# Designing a minibinder for a GCN5-related N-acetyltransferase

How can a small protein cover a surface that mixes aromatic rings, aliphatic side chains and polar groups? Burying nonpolar surface is generally favorable, but polar groups taken out of water need new partners. That is the problem posed by this site on a GCN5-related N-acetyltransferase from Bacillota.

Target sequence, possibly a single domain: MNLRDIKEGDAGQILELVKICGPYVAPYNVYAYWILENYYSSTCKVVEDLNRIIGYVSGMPSVDKGTLFIWQICVHNDYRGKGVATLLLDSLFKKAKEYMFEKIELSISESNYASQKLFKNYSEKNNLKIIEINRCVFGDITEIVYEISLT

Starting binder, 65 residues: MIRKRKRRIKIDKETYTVEQLSGEFSPEEVKALANQYEFLGPPFRDEETGELRWLAIFFLLEKEN

All structures and binding changes here are computed predictions rather than measurements. Each step makes swaps in the binder and compares the result with the best design so far.

## Step 1

What happens with E38D in strand 3 and P43A in strand 4? The pair is predicted to be severely damaging. E38 originally lies against target Y28 and N29, hydrogen-bonding to N29 and its backbone, while the backbone of P43 bonds to target S62. The variant cannot be placed reliably. Aspartate may be too short, or losing proline may loosen the backbone.

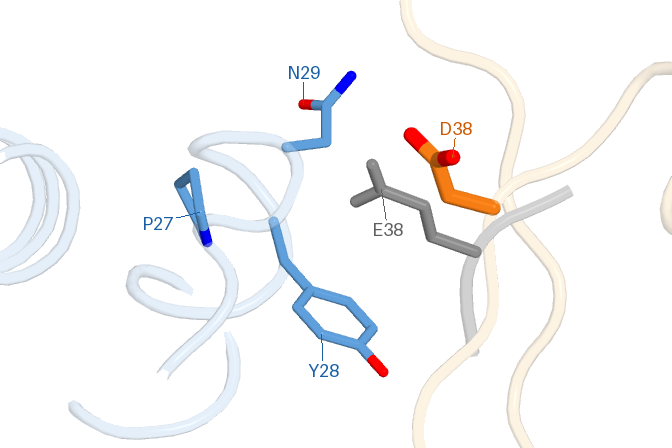
E38D beside target P27, Y28 and N29, with the old side chain gray, the new one orange and target residues blue. Dashes in these pictures mark polar contacts in a single prediction; some don't hold up in repeat predictions, and the text doesn't count them.

## Step 2

How do V18S in strand 2 and L61F in strand 5 fare? Severe damage is predicted, and the binding mode becomes uncertain. Both original residues touch target Y31, and L61 also meets target N29. Serine offers less nonpolar surface and phenylalanine needs more room, so either could upset the fit.

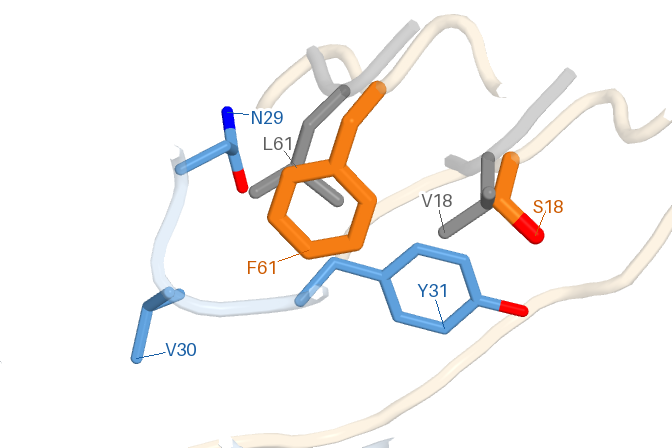
L61F and V18S near target N29, V30 and Y31.

## Step 3

What follows from A32S in helix 1 and P42S in a loop? These swaps are predicted to be tolerated, with essentially no change, and are not kept. Binder position 32 makes no lasting contact either way. Serine 42 retains proline's contact with target F69 but loses M60 and S62. Binder L40 exchanges target A32 for L36 and M60, and binder W54 reaches target F138, perhaps compensating.

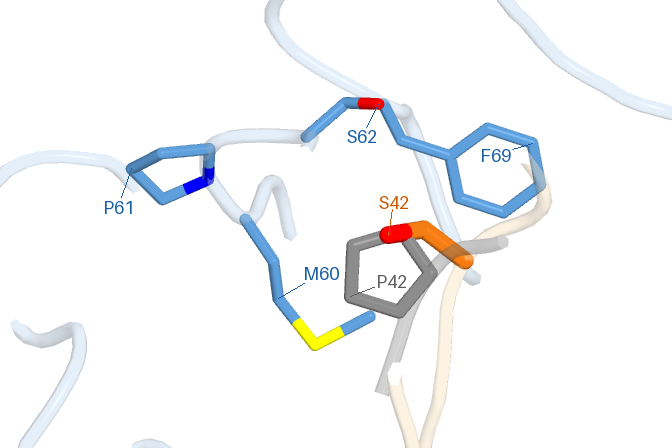
P42S with target M60, P61, S62 and F69.

## Step 4

What about I11E in strand 1 with E38A in strand 3? The prediction is severely damaging, with no dependable placement of the binder. I11 had covered target V30, Y31 and W34, a nonpolar patch that probably suits a carboxylate poorly. Alanine at 38 also lacks a side chain able to hydrogen-bond to target N29.

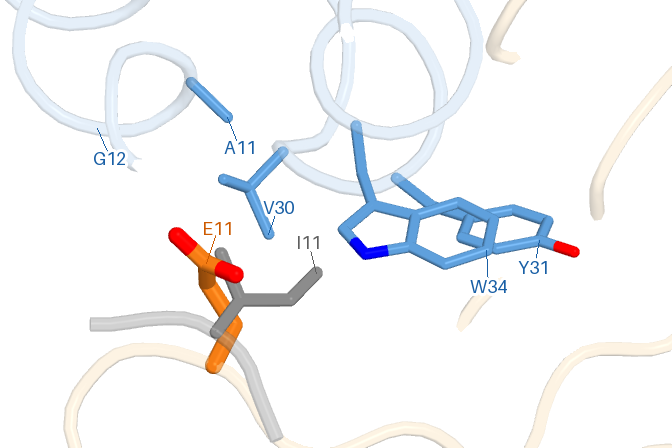
I11E with target A11, G12, V30, Y31 and W34.

## Step 5

What is the effect of E38T and L40H, both in strand 3? They are predicted to be very damaging, leaving the complex poorly defined. L40 had nestled against target A32, I35 and W71, where a polar ring may fit badly. Threonine, meanwhile, lacks the reach of E38 toward target N29.

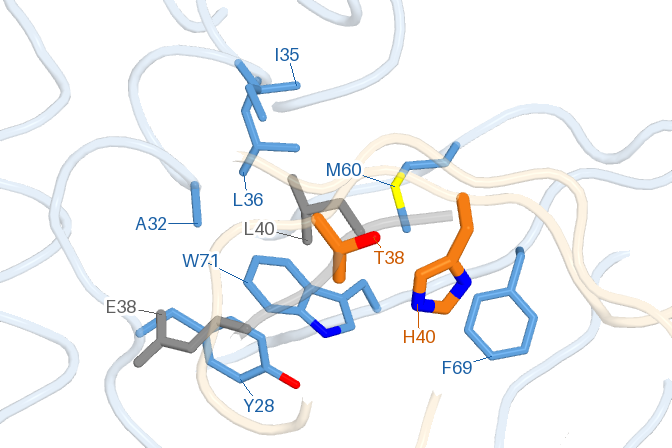
L40H and E38T, overlaid on the earlier design's pose, near target Y28, I35, M60 and W71.

## Step 6

Where do Q20E in strand 2 and L55S in strand 5 lead? The combination is predicted to be clearly advantageous and becomes the best design so far. E20 keeps glutamine's hydrogen bond to target Y31 and now also rests against that residue; a carboxylate is a good acceptor for a tyrosine hydroxyl. Serine 55 only grazes target V63, which leucine had contacted fully. Binder L52 and W54 gain target C136 and F138 respectively, while binder I57 loses target I35. Neither swap can be credited alone.

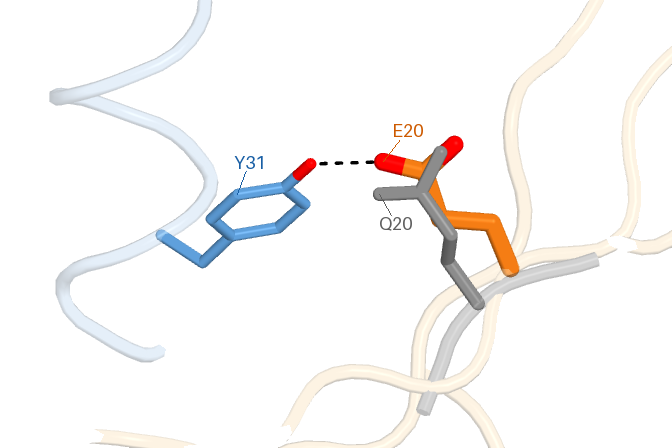
Q20E beside target Y31.

## Step 7

How does the design respond to L40F in strand 3 and R45M in strand 4? The pair is predicted to be severely damaging. Like leucine, F40 touches target A32, I35, M60 and W71. M45 skims target D64 and N134, as arginine did, but no longer I133. Elsewhere, binder Y16, E38 and P42 lose target V30, Y28 and S62 respectively. The larger ring may shift the binder, though the lost positive charge could also matter.

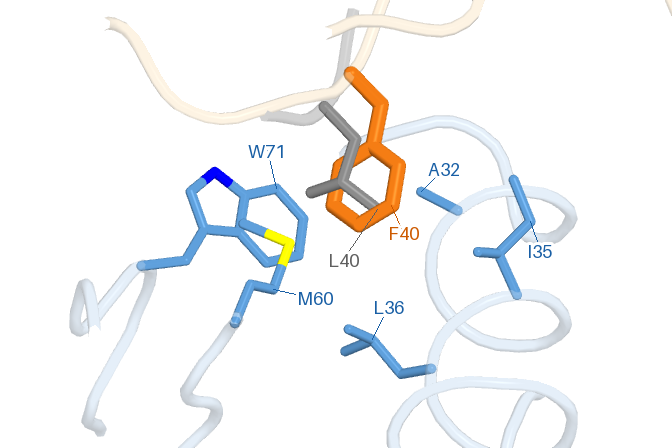
L40F among target A32, I35, L36, M60 and W71.

## Step 8

What comes of I11A in strand 1 and D12E in the adjoining loop? They are predicted to be plainly damaging. Alanine keeps target V30 but gives up Y31 and W34. D12 only brushed target G9 and G12, whereas E12 lies against G12 and hydrogen-bonds to its backbone. That gain apparently cannot repay the lost cover over the aromatic rings.

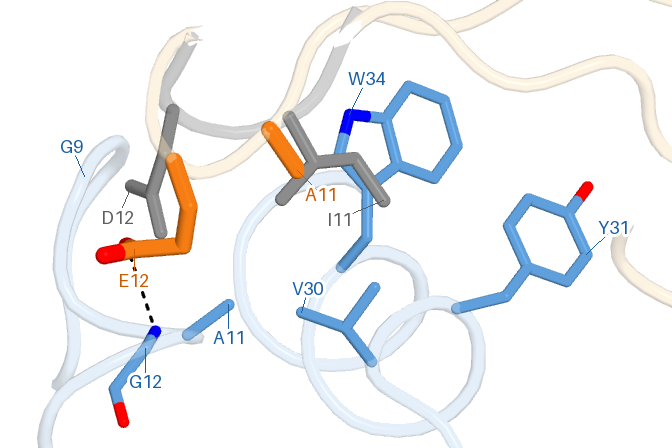
I11A and D12E near target G12, V30, Y31 and W34.

## Step 9

What do E38R in strand 3 and L61V in strand 5 do? The predicted damage is large. R38 still touches target Y28 but loses all contact with N29, including the hydrogen bonds. V61 retains leucine's contacts with target N29 and Y31, although binder F59 loses N29. Replacing an acceptor with a donor at 38 is the likelier cause.

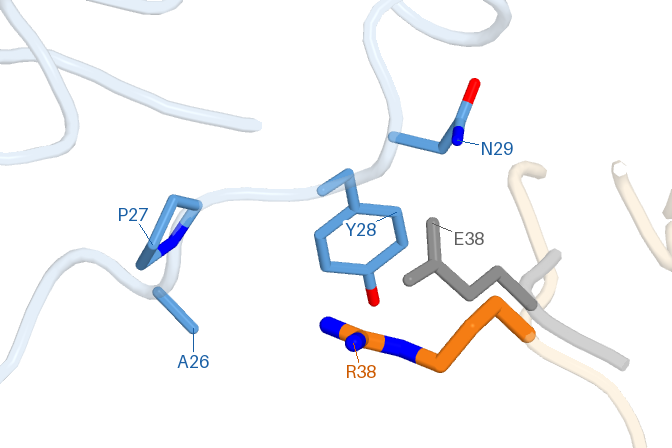
E38R beside target A26, P27, Y28 and N29.

## Step 10

And if E38R is paired with R7V in strand 1? This too is predicted to be severely damaging, and no trustworthy arrangement emerges. R7 had hydrogen-bonded to target Y31 and Y39 and leaned on W34. Valine's side chain cannot form such bonds, which may compound the loss of glutamate beside target N29.

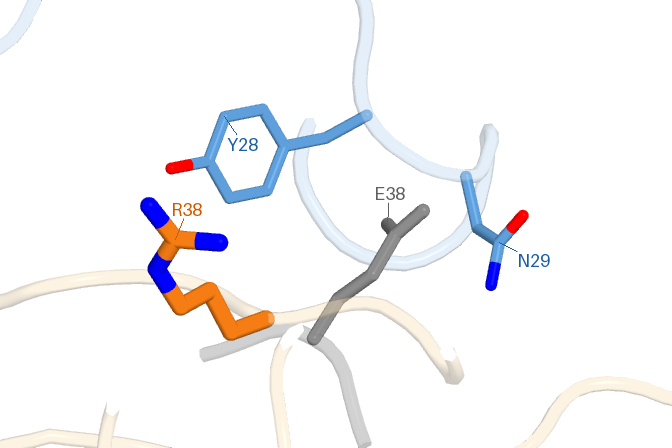
E38R with target Y28 and N29.

## Step 11

How do V18L in strand 2 and F39K in strand 3 compare? Together they are predicted to be clearly damaging. Position 18 still touches target Y31, and position 39 still only grazes target Y28. However, binder R7 loses target W34 and binder F59 loses target I35. The swapped residues' own contacts do not explain the result; a shift in the sheet might.

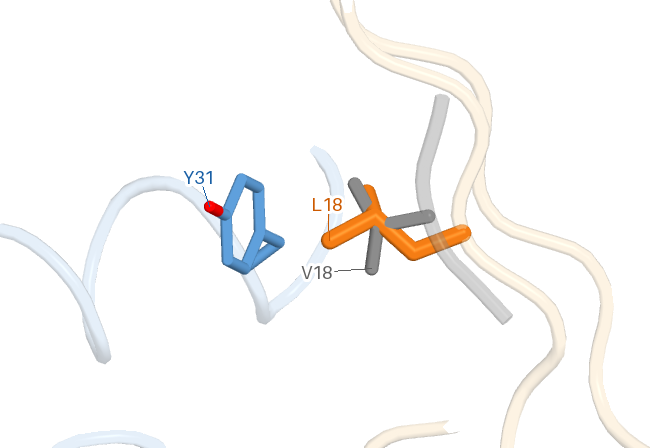
V18L beside target Y31.

## Step 12

What results from the loop swap D12H with E38T in strand 3? A severely damaging effect is predicted. H12 loses aspartate's faint contact with target G9 and G12. T38 keeps target Y28 and hydrogen-bonds to N29, but no longer lies against N29 or bonds to its backbone. Threonine thus seems to do only part of glutamate's job.

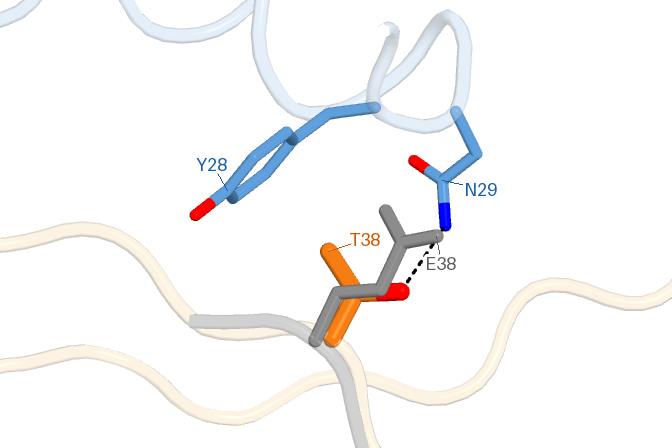
E38T with target Y28 and N29.

## Step 13

What if I11A accompanies F39I in strand 3? The pair is predicted to be highly damaging, and the binder's position becomes unclear. Alanine again removes bulk that covered target Y31 and W34. F39 scarcely met target Y28, so the heavier loss than in step 8 may reflect altered binder folding or the absence of D12E.

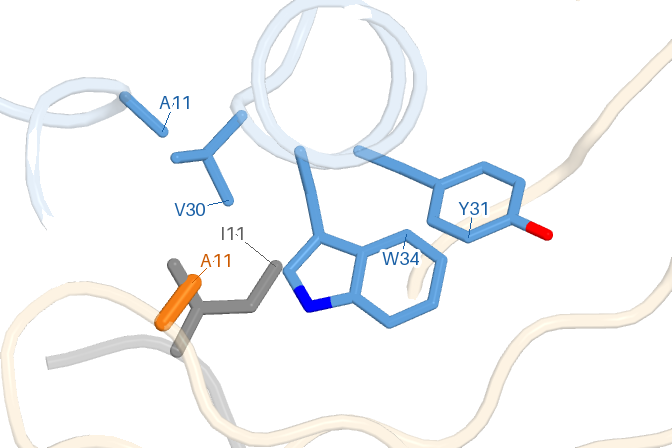
I11A near target A11, V30, Y31 and W34.

## Step 14

What about L40A in strand 3 with S55V in strand 5? Severe damage is the prediction, without a reliable bound structure. S55 had only marginal contact with target V63, whereas L40 sat among target A32, I35, M60 and W71. Alanine probably leaves that hydrophobic space unfilled.

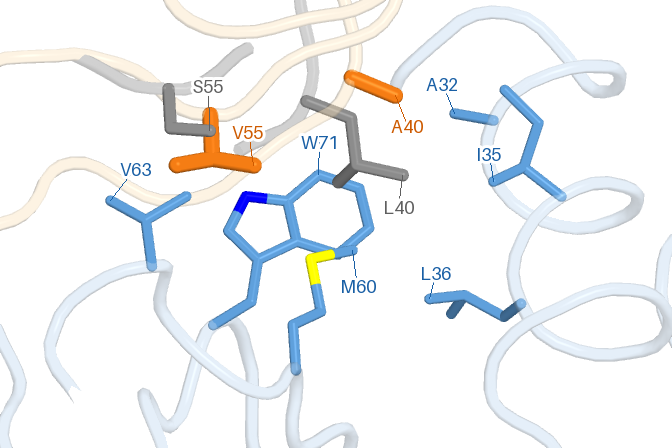
L40A and S55V near target I35, M60, V63 and W71.

## Step 15

How do V18P and E24I, both in strand 2, turn out? They are predicted to be very damaging, and the model cannot place the variant with confidence. V18 had touched target Y31, while E24 had no persistent contact. Proline lacks the backbone NH used in strand pairing and may distort the sheet.

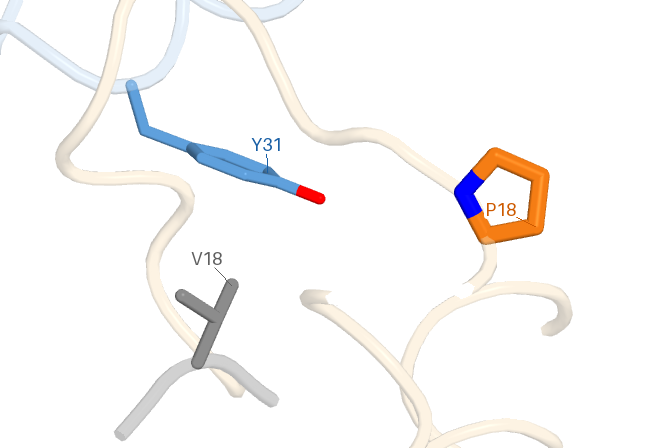
V18P, overlaid on the earlier design's pose, beside target Y31.

## Step 16

What happens with P27L in helix 1 and L60K in strand 5? This pair is predicted to be clearly advantageous and is kept. P27 had no stable contact, but leucine reaches target F138, a natural nonpolar partner. Position 60 makes no lasting contact before or after, and binder R7 loses target W34. The new leucine contact plausibly explains the gain, though a contribution from lysine cannot be excluded.

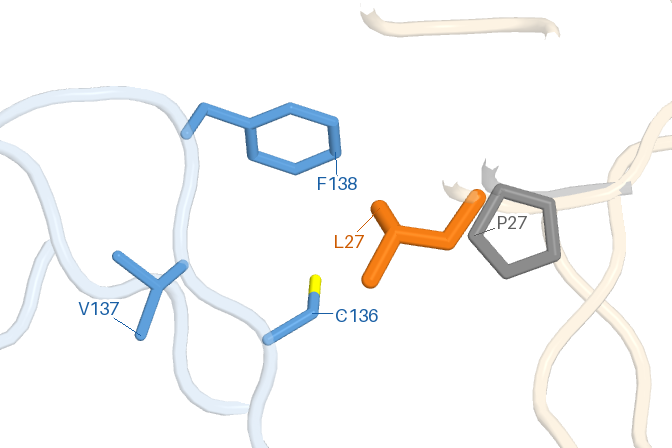
P27L near target C136, V137 and F138.

## What the target wants

The best design overall carries Q20E, L55S, P27L and L60K. It is predicted to be far better than the start, with a confidently modelled interface.

Final sequence: MIRKRKRRIKIDKETYTVEELSGEFSLEEVKALANQYEFLGPPFRDEETGELRWSAIFFKLEKEN

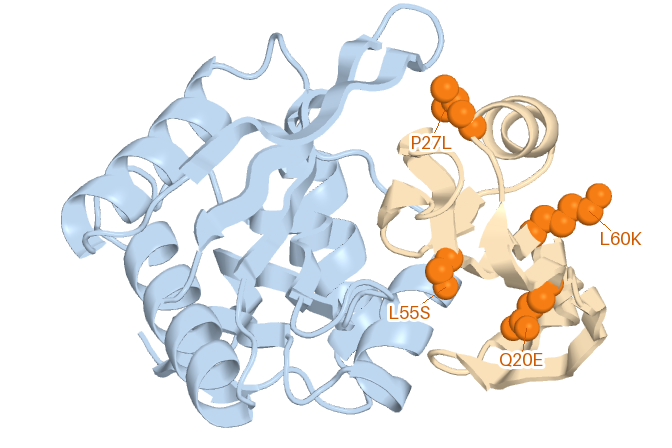
The final complex, with the target pale blue, the binder pale orange and side chains that differ from the start as orange spheres.

Because swaps came in pairs, preferences at single positions are inferences. The predictions favor surrounding target Y31 with nonpolar side chains, here binder I9, I11, V18, F59 and L61, while binder R7 and E20 supply hydrogen bonds. Isoleucine at 11 also covers target V30 and W34.

They favor glutamate at binder 38, able to reach both target N29 and its backbone, and a medium-sized aliphatic residue, leucine, at binder 40 against target I35, M60 and W71. Every variant altering either position fares far worse.

At the edge, the predictions favor nonpolar cover for target C136 and F138, provided by binder L27, V30, L52 and W54. Binder positions 42 and 55 appear able to accept serine. The changes to avoid are shrinking or charging position 11, shortening or reversing the charge of 38, making 40 smaller, bulkier or polar, and putting proline at 18.